# Side-chain requirements of a minibinder interface

The target is a methylphosphotriester-DNA--protein-cysteine methyltransferase family protein from Pseudomonadota.

Target sequence: MLFDLPDPDLLYAALLARDHRFDGQAFVCVSSTGVFCRLTCPARKPNRENCTFFASVGECIEAGFRACKRCHPIQASAMADPAVAQLMQALDERPDFRWSEDHLERLGYDVSTVRRSFKRHFGMTFLEMARQRRLREGFQTLGSGLINRASSSKLLR

Starting minibinder: DWDDLSPEEKKEAKASIKYFFRTLIQYFRSKKYRKEIKKILKANRKIIMRLYIKYFKKMYKKAKGLSNQKKMALLREYEYEFFQEFVEAVAQ

All structures and binding effects described here are computed estimates that await experimental confirmation.

## Binder helix 4 and its neighbours

Design 1 evaluates L75I+Y80Q+F86Y, which is predicted to hurt binding severely relative to the parent, here the starting sequence. In binder helix 4, Leu75 meets target Phe3, Tyr80 covers target Leu135, Gly138, Phe139 and Leu142, and Phe86 touches target Leu146. The variant cannot be placed reliably, but added polarity may suit these nonpolar partners poorly.

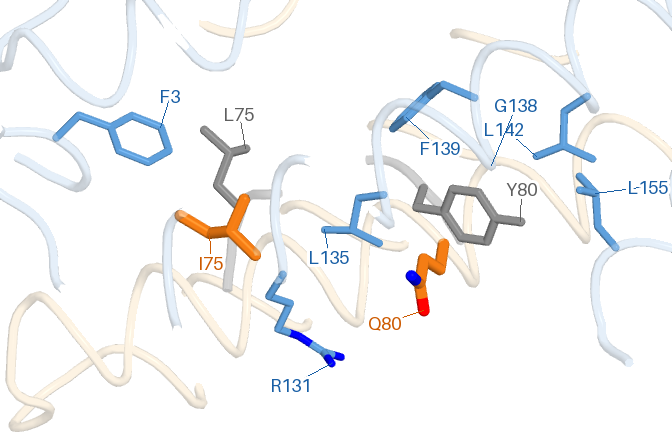
Y80Q and L75I laid onto the parent's pose near target Phe3, Leu135 and Phe139, with old side chains gray, new ones orange and target residues blue. Each close-up shows one of several predicted models, with close polar atoms joined by dashes; some don't hold up in repeat predictions, and the text doesn't count them.

Design 2, E12G+F83W, reads as a large predicted loss in affinity. Binder Glu12 in helix 1 originally hydrogen-bonds to the backbone of target Leu2, while Phe83 nestles among target Phe139, Leu142, Gly143 and Leu146. No dependable complex emerges; glycine may weaken the helix, or tryptophan may crowd the site.

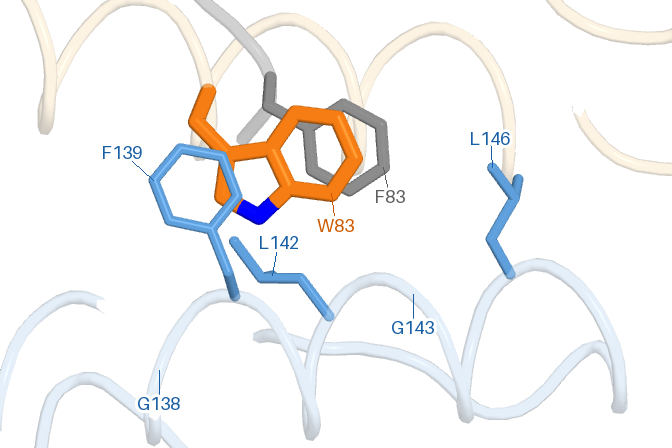
F83W overlaid on the parent's pose among target Phe139, Leu142, Gly143 and Leu146.

In the model, design 3, N68R+E77S+Y80L, appears far worse at binding. The parent's Asn68 touches target Asp4, and its Glu77 forms a salt bridge with target Arg131. Serine cannot keep that charge pair and leucine replaces the broad Tyr80 ring, although the resulting contacts are uncertain.

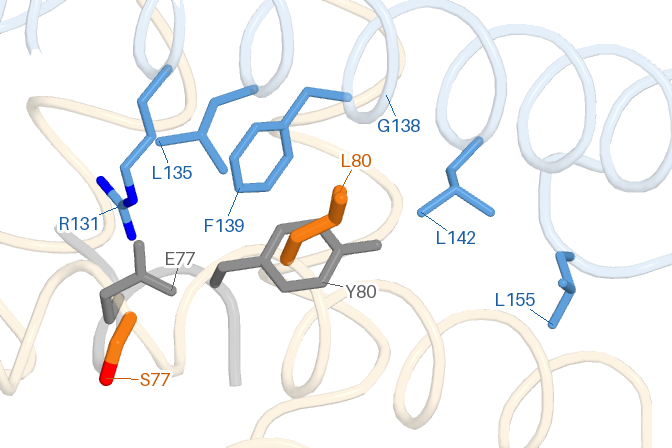
Y80L and E77S beside target Arg131, Leu135 and Phe139.

## The loop between binder helices 1 and 2 and its surroundings

Once R22E+F28M+I40Y is made, design 4 is expected to grip far more loosely than the parent. Replacing binder Arg22 should ease repulsion from target Arg48. However, loop residue Phe28 rests against target Phe139, and Ile40 of helix 2 against target Leu146 and Ile147. Disturbing these fits may outweigh any relief, though the new geometry is unresolved.

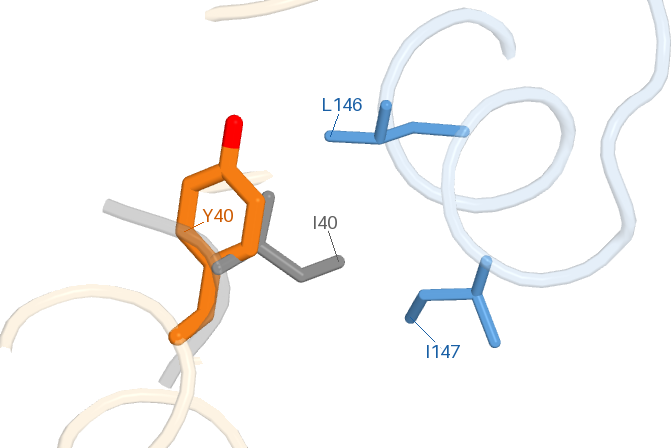
I40Y laid onto the parent's pose beside target Leu146 and Ile147.

Consider design 5, F28N+R76K, which greatly worsens predicted binding. Its arrangement is uncertain, but asparagine removes an aromatic partner of target Phe139. Lysine retains the charge of binder Arg76, yet may not reproduce its salt bridge to target Glu59 and hydrogen bond to target Gln132.

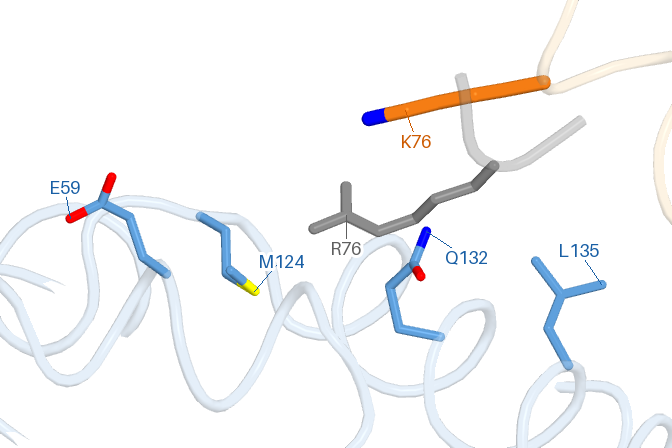
R76K near target Glu59, Gln132 and Leu135.

With S16F+E79L+F86W applied in design 6, modelled binding is sharply reduced. In the parent, Ser16 only grazes target Leu2 and Phe3, Glu79 grazes target Phe139, and Phe86 contacts target Leu146. No trustworthy placement results, perhaps because the larger rings lack room.

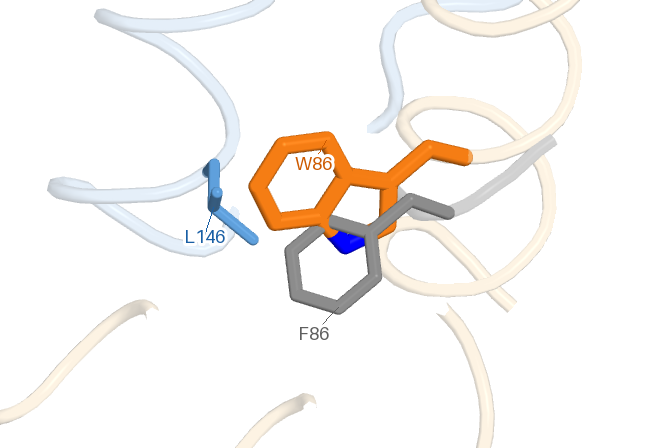
F86W superimposed on the parent's pose beside target Leu146.

Design 7 tests K11W+F28L+Y33S, which is computed to hurt binding substantially. Binder Lys11 has no stable partner, whereas Tyr33 in helix 2 lies against target Ser144 and Ile147. Shrinking both Tyr33 and Phe28 plausibly strips away packing, but the new contacts cannot be assigned.

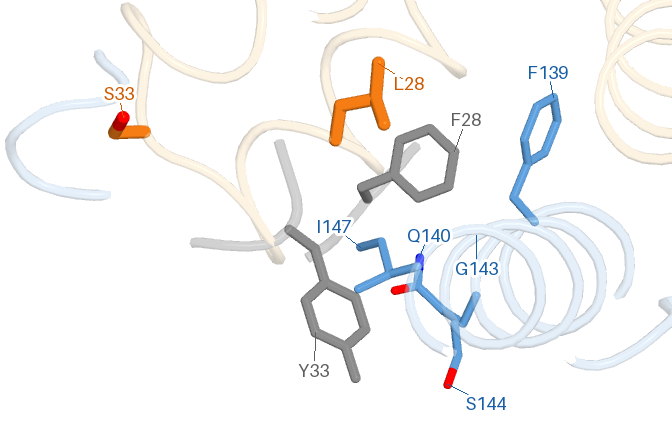
Y33S and F28L overlaid on the parent's pose near target Phe139, Ser144 and Ile147.

## Binder helix 1 and adjoining contacts

For design 8, E12Y+L24E+K71Y, the prediction is a large loss in affinity. Binder Glu12 and, marginally, Lys71 originally contact the start of the target chain, while Leu24 meets target Phe139. Placing a carboxylate against that ring could be costly, although no reliable structure confirms this.

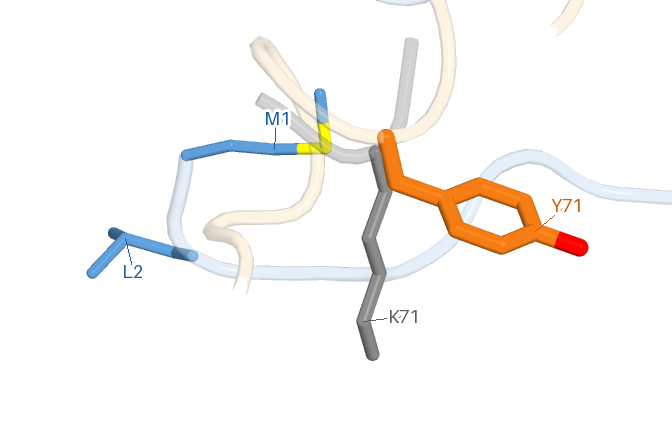
K71Y beside target Met1 and Leu2.

In the model, S16W+Y27F leaves design 9 much worse at binding. The parent's Tyr27 lies against target Arg136 and Phe139 and hydrogen-bonds to target Gln132. Phenylalanine lacks the necessary hydroxyl, and tryptophan adds bulk at binder position 16. With the complex unresolved, either could be responsible.

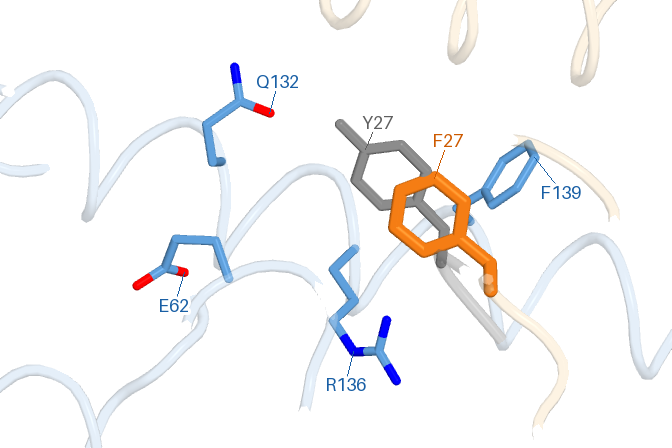
Y27F among target Gln132, Arg136 and Phe139.

Once E12R+K18M+N68R is made, design 10 is predicted to hold the target far more loosely than the parent does. Methionine cannot preserve the salt bridge from binder Lys18 to target Asp9, and arginines replace residues touching target Met1, Leu2 and Asp4. Binder Arg68 could in principle pair with that Asp4, but no credible placement supports this.

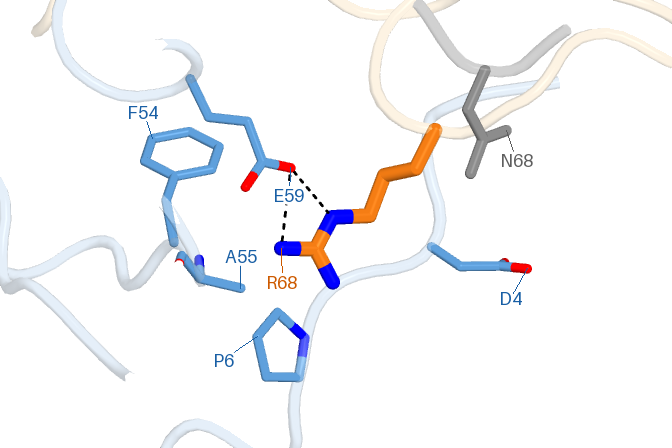
N68R near target Asp4, Phe54 and Glu59.

Consider next design 11, Y27R+F28Y, which markedly worsens computed binding. Both original binder rings touch target Phe139; one gives way to a charged chain and the other gains a hydroxyl. Their combined polarity may be unfavourable, but the new contacts are indeterminate. The starting sequence is still the parent.

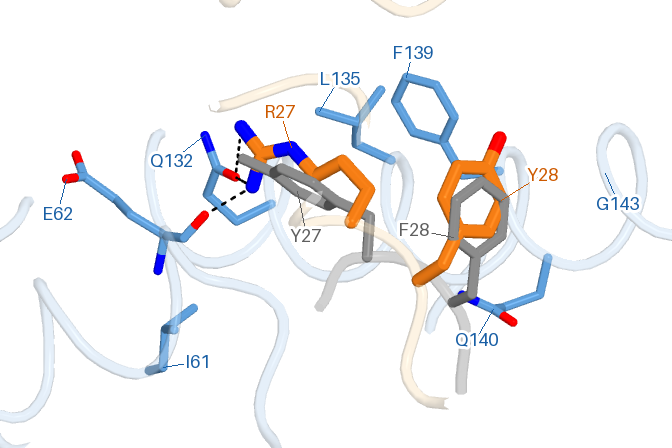
Y27R and F28Y near target Gln132, Phe139 and Gln140.

With Q26N+R29E applied in design 12, predicted binding is enhanced, and this becomes the parent. Binder residue 26 leaves target Thr52 and Phe65 for Ser31 and Gly34, hydrogen-bonding to the Ser31 backbone. Binder Arg29 pairs with target Glu137 but lies near the like-charged Arg136; its replacement, Glu29, instead touches target Arg66.

An acid plausibly suits these basic surroundings, and the shorter amide may fit the target loop, but neither effect is isolated. The binder also shifts, its Glu12 releasing the start of the target chain and its Arg22 moving away from target Arg48.

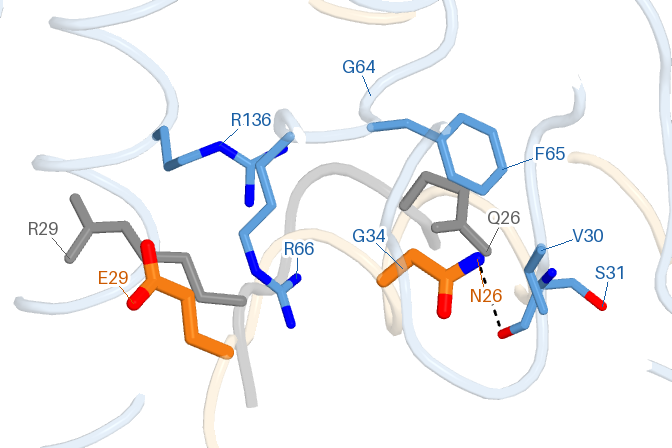
Q26N and R29E with target Ser31, Gly34, Arg66 and Arg136.

## Contacts around target Gly64 and Phe139

Design 13 evaluates E29P+R76M, which is predicted to hurt binding badly and is not retained. Binder Pro29 loses the contact with target Arg66. The current parent's Arg76 hydrogen-bonds to the backbone of target Glu62 and Ala63, whereas Met76 settles against target Gln132, Leu135, Arg136 and Phe139. The binder moves and its Asn26 loses the bond to target Ser31, suggesting that the new packing does not repay the lost loop contacts.

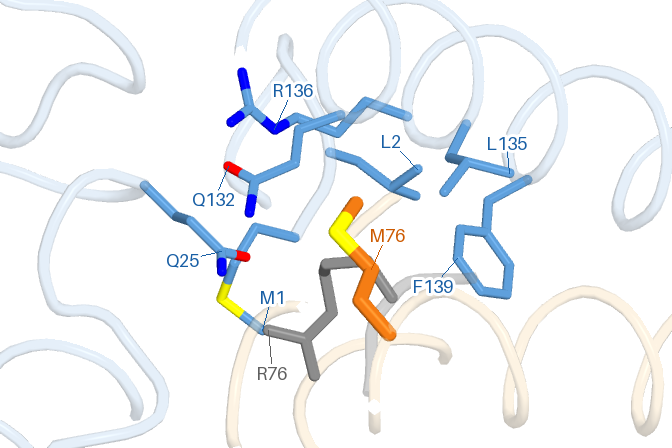
R76M, with the parent laid onto the new pose, near target Gln132, Leu135, Arg136 and Phe139.

Design 14, Y27R+R76L+Y80R, reads as a large predicted gain in affinity and becomes the parent. Binder residue 27 exchanges its hydrogen bond to target Gln132 for bonds to the backbone of Ala63 and Gly64. Binder Leu76 gives up arginine's hydrogen bonds and rests against those same two residues, while Arg80 keeps only target Phe139 from the tyrosine's former patch. In the shifted complex, binder Glu29 forms a salt bridge with target Arg136.

Arginine is well suited to backbone carbonyls, so Arg27 may inherit the role of Arg76. Because Y27R also appears in design 11, any benefit seems to depend on the accompanying residues.

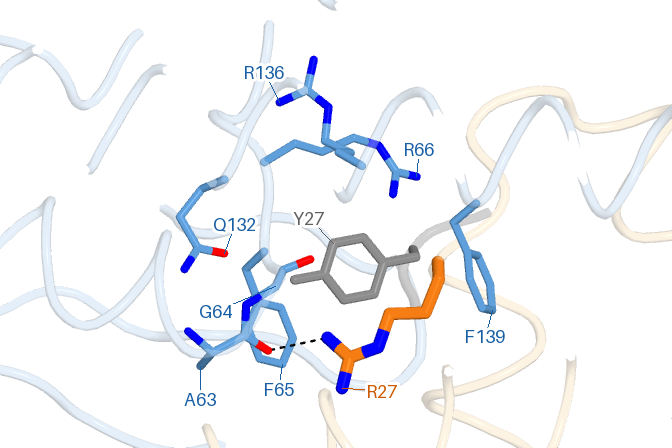
Y27R beside target Ala63, Gly64, Gln132 and Phe139.

In the model, L24I+E29K leaves design 15 far worse at binding than its parent. Binder Ile24 only brushes target Phe139, which leucine contacts fully. Binder Lys29 keeps a backbone hydrogen bond to target Gln140 but loses the salt bridge to Arg136, and the pose shifts. Charge repulsion and poorer packing may both contribute.

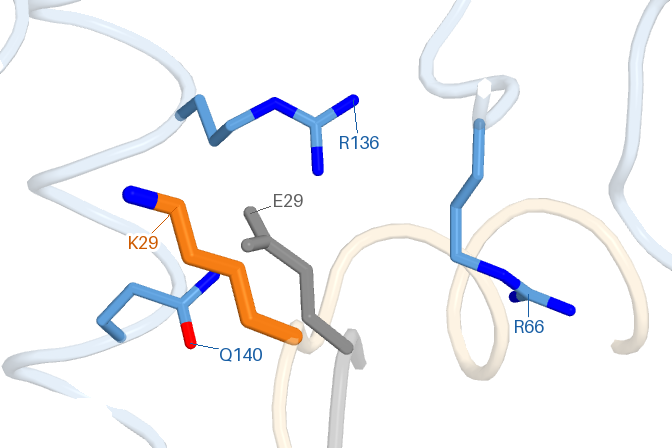
E29K near target Arg66, Arg136 and Gln140.

## The interface as a whole

The best design by prediction is design 14, which carries Q26N+Y27R+R29E+R76L+Y80R and is computed to bind far better than the start.

Its sequence: DWDDLSPEEKKEAKASIKYFFRTLINRFESKKYRKEIKKILKANRKIIMRLYIKYFKKMYKKAKGLSNQKKMALLLEYEREFFQEFVEAVAQ

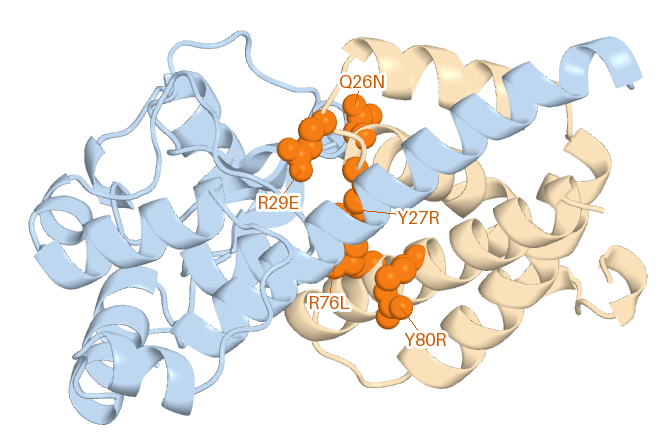
The final complex, with the target pale blue, the binder pale orange and the side chains changed from the start as orange spheres.

The predictions favor a largely nonpolar face against the target helix spanning Phe139 to Ile147. The binder supplies aromatic rings at 28, 33, 83 and 86, leucine at 24, and isoleucines at 37 and 40. Shrinking, enlarging or adding polarity to this face appears risky, although every such mutation was tested alongside others.

Toward the target's loops and Arg136, the predictions favor a polar set on the binder: Asn26 and Arg27 to bond with target backbone, and Glu29, rather than a basic residue or proline, beside target Arg66 and Arg136. Binder Arg27 is best kept together with Leu76 and Arg80, since the predicted gain belongs to that combination.